Client: What surface does this minibinder cover on its target, a glutathione S-transferase C-terminal domain-containing protein from Rhizobiaceae?

Target: MRLREILSQRFRWVASRLEGDFLFGGRFTGADAFLYVMLRWAAMVGLETPGIFEAFVEAVESRSAVKAVLAAEELQPLYAAASPLPAT

Starting binder: SDFEEMFKMGLRIARKIAKGVADDDDDEEAKALLKKLMDEVIPKAIEKAKEKMEEEEEEEEEEEEEEEEETEEEKEEKILVFLIDPFILLFKL

The two are predicted to dock like this:
Amino acid sequence: MRLREILSQRFRWVASRLEGDFLFGGRFTGADAFLYVMLRWAAMVGLETPGIFEAFVEAVESRSAVKAVLAAEELQPLYAAASPLPAT
Amino acid sequence: SDFEEMFKMGLRIARKIAKGVADDDDDEEAKALLKKLMDEVIPKAIEKAKEKMEEEEEEEEEEEEEEEEETEEEKEEKILVFLIDPFILLFKL
Repeated sequence: MRLREILSQRFRWVASRLEGDFLFGGRFTGADAFLYVMLRWAAMVGLETPGIFEAFVEAVESRSAVKAVLAAEELQPLYAAASPLPAT
Repeated sequence: SDFEEMFKMGLRIARKIAKGVADDDDDEEAKALLKKLMDEVIPKAIEKAKEKMEEEEEEEEEEEEEEEEETEEEKEEKILVFLIDPFILLFKL
């Protein structure tokens, strides 16, 4: 079994253990920060992850501390639509 | 390698995020967990994953999870190790 299949299975297992906005409910911890980065790594290598993580990522990226880090590292939100049509 | 730098950057980003949120939340327990993850849990996971690559053996992780009483901290550590291990192997650190 290839490493990408192992990762996909493990992400599905972790997804089944989400208990709220974050891994263990509404309280953000270091586990959530590392899961978020690992989801970014999955995207970098083209690995699909369970769709429930879209809500998780949105909750993580809604935090001002997260927005500040992404801005400093020149990163966009993980699942940003390519979006471009400005309203003007 | 290029993957090693990507891995280090990801760890730095996760640490900054975890610290920033814990500071905003005034959550000293989250800060303590972050320190343990960075100083102890992640380095051990890296060492173990490298040992697997050299052994070339399949895992013999017939883990009998008999520990029913896991602290919240232990659960957080297990999930981190569970996911990061195959990334370490994929990145060939």

Consultant: A mostly helical, hydrophobic face around target F34, M38 and W41, bordered by charged R27, R63 and E73. The structures and binding effects are all computed, with no experimental test behind them.

Client: What does L11N+I13V do?

Consultant: It ranks far worse than the start. Binder V13 still meets target V37 and E73, but N11 only grazes target F34, which binder L34 also leaves. A polar amide probably suits that aromatic surface poorly, though the mutations aren't separated.

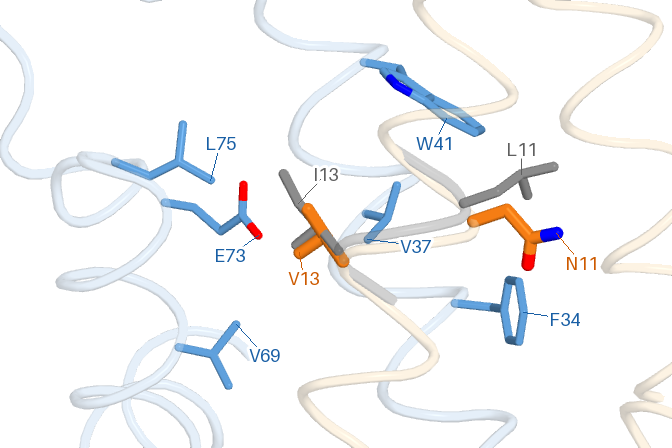
L11N and I13V near target F34, V37 and E73, with old side chains gray, new ones orange and target residues blue. Only one of the repeated predictions is pictured each time, with dashes for its possible hydrogen bonds; the discussion ignores those that don't recur across predictions.

Client: And I17Y+F87D?

Consultant: The pair is predicted to impair binding severely, and no reliable pose emerges. In the start, binder I17 nestles among target F28, A33, Y36, V66 and V69, and binder F87 among target L7, F11, M38, W41 and A42. Tyrosine may crowd the first pocket, while aspartate would bury a charge in the second.

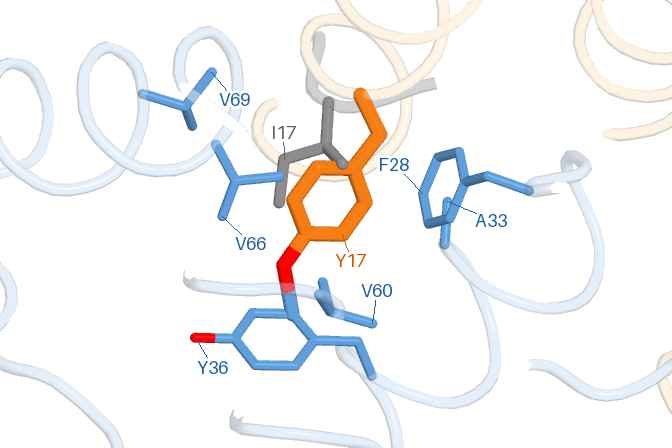
I17Y with target F28, A33, Y36, V66 and V69.

Client: How about E59P+L80I?

Consultant: This candidate ranks better and becomes the incumbent. Binder I80 keeps leucine's contact with target F34 and adds A31, while binder M6 gains a backbone hydrogen bond to target W41. Loop position 59 makes no lasting contact either way. Isoleucine's branching may fit better, but proline could also contribute.

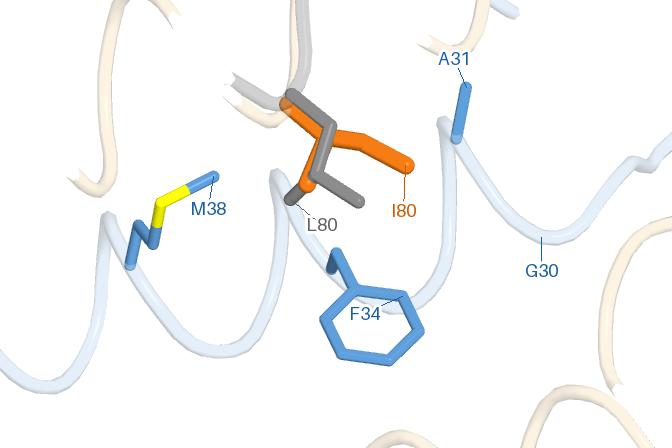
L80I beside target A31 and F34.

Client: What happens with F82E+F87N?

Consultant: It ranks far below the incumbent, without a trustworthy pose. Binder F82 normally lies against target R10 and W13, with a backbone hydrogen bond to R10. Both rings give way to polar groups, and asparagine seems ill suited to the greasy pocket around binder 87.

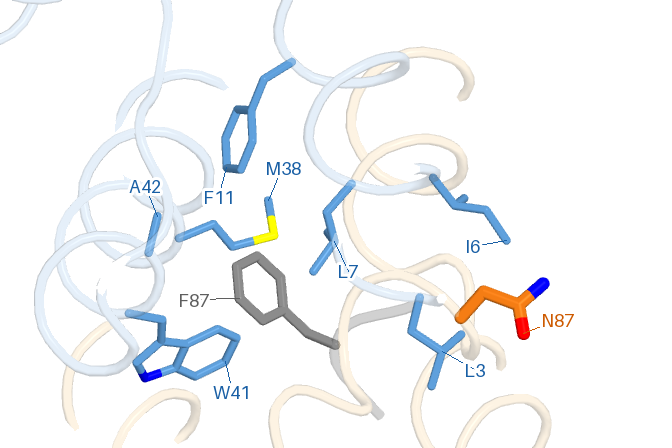
F87N, laid onto the earlier design's pose, among target L7, F11, M38 and W41.

Client: And L34E+F91V?

Consultant: These are predicted to impair binding. Binder 34 loses an already faint touch on target F34, and V91 gives up phenylalanine's packing against target W41. Binder M6 and L90 pick up target W41 and V45, apparently without making up the loss.

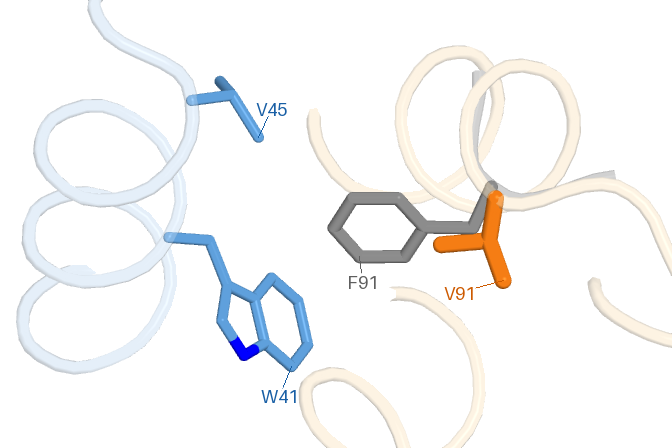
F91V near target W41 and V45.

Client: What about I13L+F82L?

Consultant: The ranking is essentially unchanged. Binder L13 keeps target V37 and trades E73 for L75, while binder I84 loses target M38. Binder L82 preserves the packing on target R10 and W13 and the backbone hydrogen bond, so a ring appears optional there.

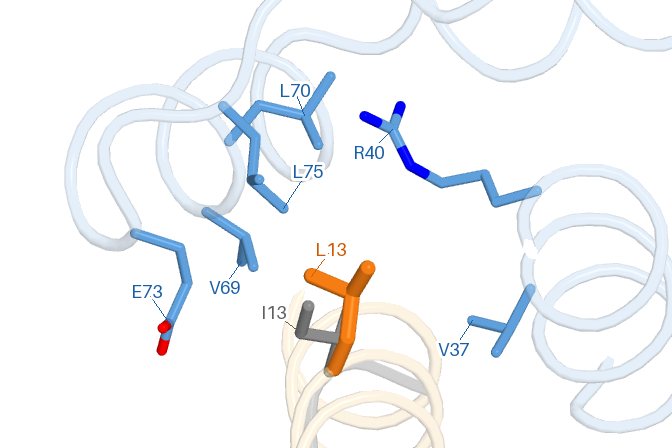
I13L with target V37, E73 and L75.

Client: How does E72R+I79K fare?

Consultant: It ranks much worse. Binder R72 goes from glutamate's marginal contacts to packing on target F24 and hydrogen bonding to its backbone. However, K79 abandons isoleucine's patch of target V14, L23 and F24 for W13 and R17. Lost hydrophobic packing and nearby positive charge plausibly outweigh the new bond.

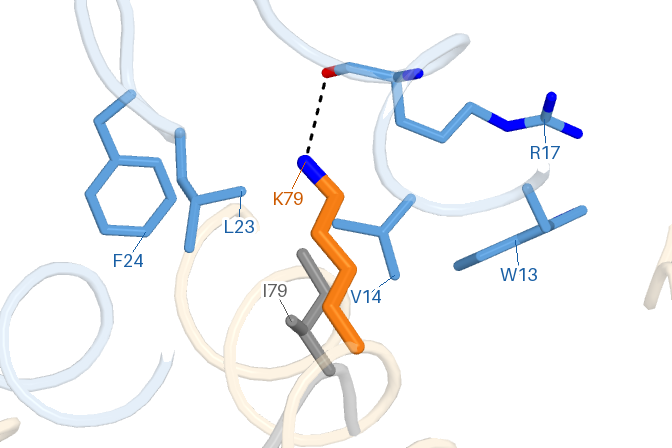
I79K among target W13, V14, R17, L23 and F24.

Client: And E72N+F82T?

Consultant: Predicted binding holds about steady. Binder N72 loses only glancing contact with target F24 and R27. Even the small T82 retains target R10 and W13, along with the backbone hydrogen bond, while binder K78 and I79 also reach W13.

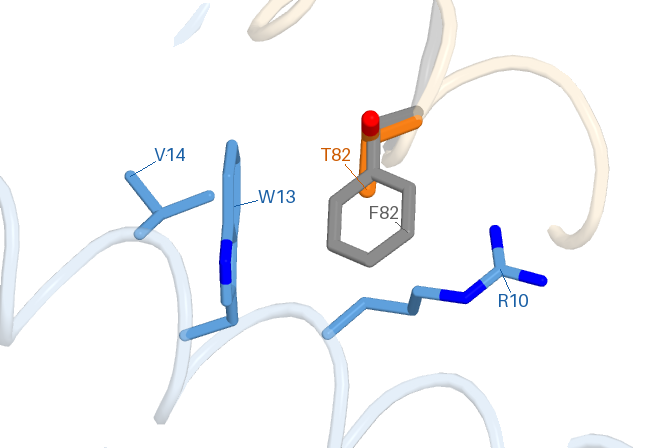
F82T beside target R10 and W13.

Client: What comes of R12H+F87N?

Consultant: It is predicted to impair binding greatly, leaving no dependable pose. The mutations replace binder R12, which forms a salt bridge with target E73, and the pocket-filling F87. Asparagine at 87 accompanies another collapse, which casts suspicion on it.

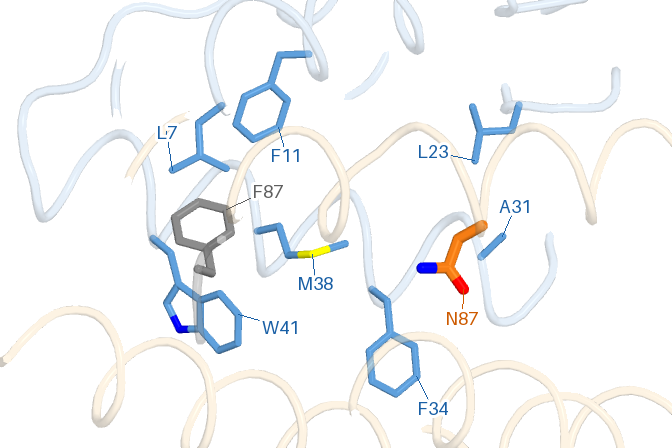
F87N, superimposed on the earlier design's pose, near target L7, F11, M38 and W41.

Client: What about R12E+E76R?

Consultant: This ranks about level with the incumbent. Binder 12 loses its bridge to target E73, suggesting that bridge is dispensable and F87N was the likelier problem before. Binder R76 keeps glutamate's packing on target F24, T29 and A31, despite approaching the like-charged R27.

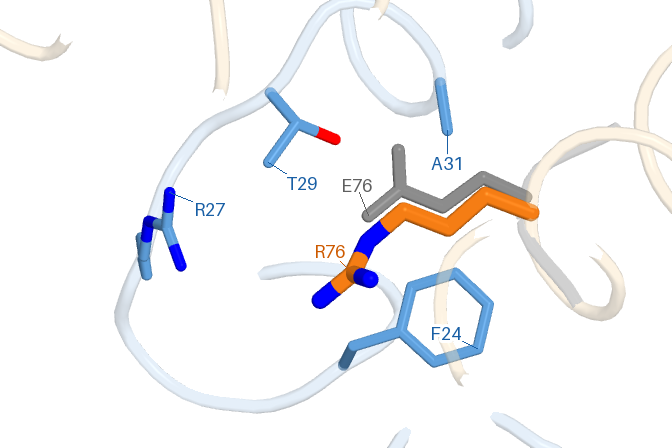
E76R with target F24, R27, T29 and A31.

Client: And E58K+F82Y?

Consultant: The ranking hardly moves. Binder loop residue 58 lets go of target R2, and Y82 reproduces phenylalanine's contacts with target R10 and W13. A hydrogen bond made through the backbone may help explain this position's tolerance.

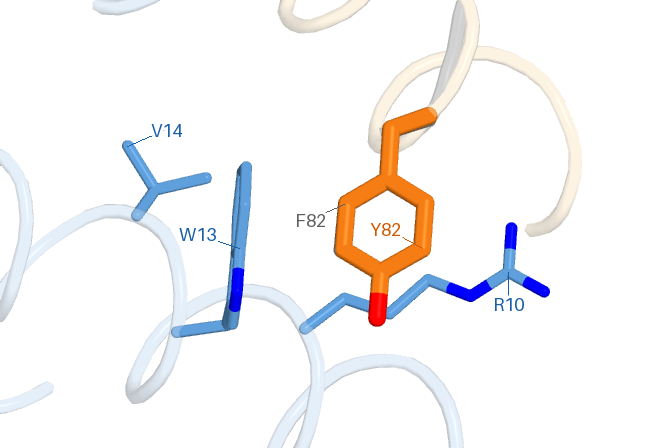
F82Y next to target R10 and W13.

Client: How does A18L+F87M compare?

Consultant: It ranks far worse. Binder L18 presses on target G30 and A33, which alanine only brushed. Binder M87 keeps most of the pocket but misses target A42, and neighboring contacts rearrange. Crowding at 18 or loss of the rigid ring could be responsible.

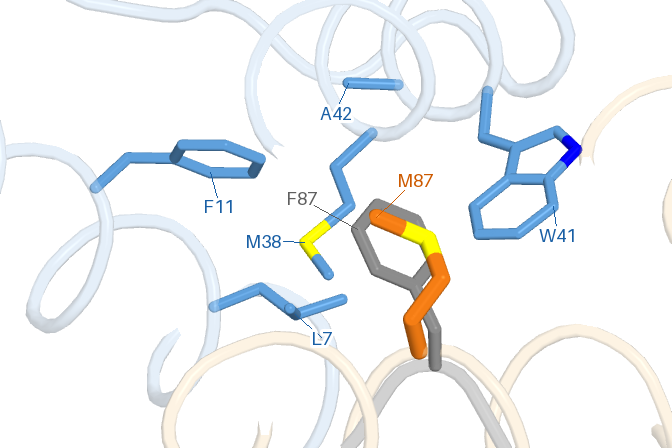
F87M among target L7, F11, M38, W41 and A42.

Client: What does I13L+E76I give?

Consultant: No appreciable change in predicted binding. Binder L13 again swaps target E73 for L75, and I76 holds target F24 and A31 while losing T29. Position 76 evidently can pack there without a charge.

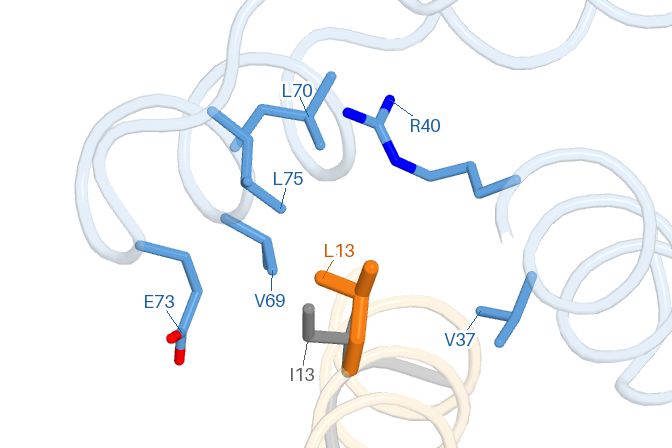
I13L near target V37, E73 and L75.

Client: And A14I+D27E?

Consultant: Together they are predicted to impair binding sharply. Binder I14 adds target A33 to alanine's F34 and V37, but binder I17 loses target F28 and Y36, as though the extra bulk displaces the helix. Binder 27 also loses its salt bridge with target R27, so the cause is uncertain.

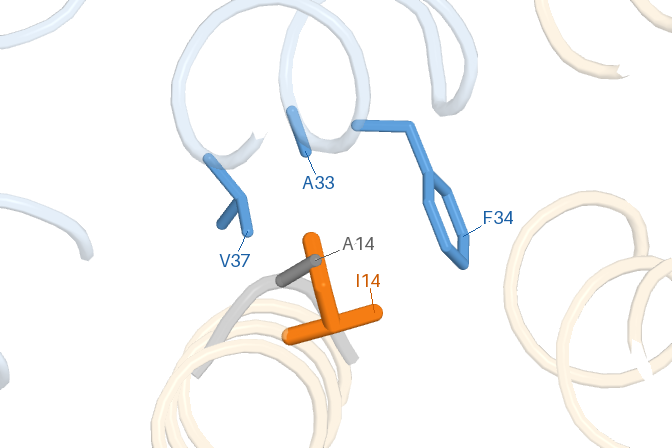
A14I against target A33, F34 and V37.

Client: What about D25N+E76Q?

Consultant: This is predicted to improve binding, and it is carried forward as the incumbent. Binder N25 gives up the salt bridge to target R63, while Q76 keeps target F24, T29 and A31. Binder I13 gains target L75, and binder F82 gains target V14. Shedding negative charge may help, but other uncharged or positive replacements at 76 brought no gain, and the contacts offer no clear explanation.

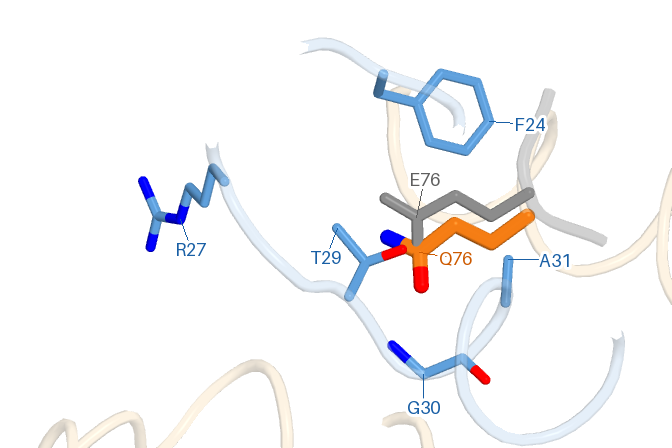
E76Q with target F24, R27, T29 and A31.

Client: And A14G+D26G?

Consultant: It ranks about the same, so the incumbent stays. Binder G14 only skims target A33, F34 and V37, where alanine packed on F34 and V37, and loop position 26 has no stable contact either way. Position 14 seems to accept shrinking more readily than growing.

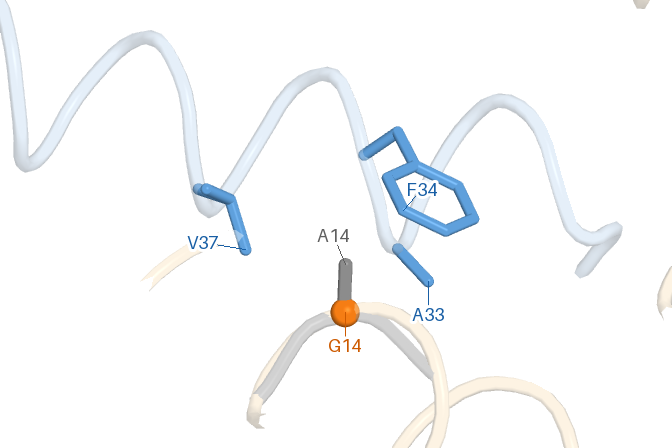
A14G beside target A33, F34 and V37.

Client: Which design is best overall?

Consultant: The one carrying D25N+E59P+E76Q+L80I. It ranks far better than the start, with a confidently predicted interface.

Final binder: SDFEEMFKMGLRIARKIAKGVADDNDDEEAKALLKKLMDEVIPKAIEKAKEKMEEEEEPEEEEEEEEEEETEEEKQEKIIVFLIDPFILLFKL

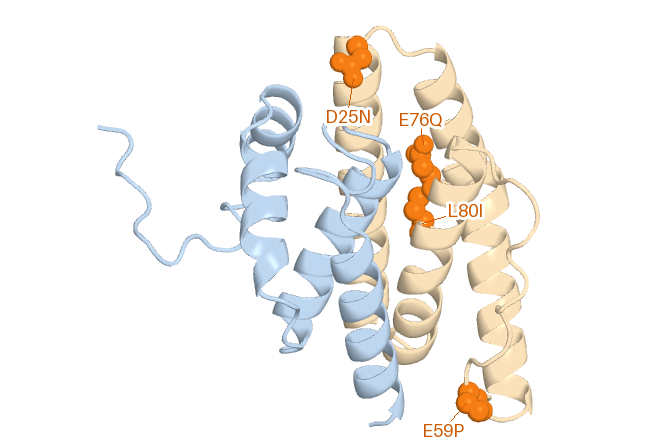
The final complex, with the target pale blue, the binder pale orange and side chains that differ from the start as orange spheres.

Client: So what does this target want from a binder?

Consultant: The predictions favor well-fitted hydrophobic packing from the binder's first and third helices. That means phenylalanine at binder 87, between target F11, M38 and W41, and probably at 91, against W41. It also means aliphatic side chains at binder 11 and 80 on target F34, at 17 by target F28 and Y36, and at 79 on target L23 and F24. Binder 14 and 18 appear best kept small.

Binder 82 accepts varied side chains, 13 takes isoleucine or leucine, and 76 is flexible, with glutamine in the best design. The salt bridges to target R63 and from binder 12 look expendable, while the one from binder D27 may matter. Since mutations came in pairs, these assignments remain inferences, but the predictions argue against polar or charged groups at binder 11, 79 and 87, and added bulk at 14, 17 and 18.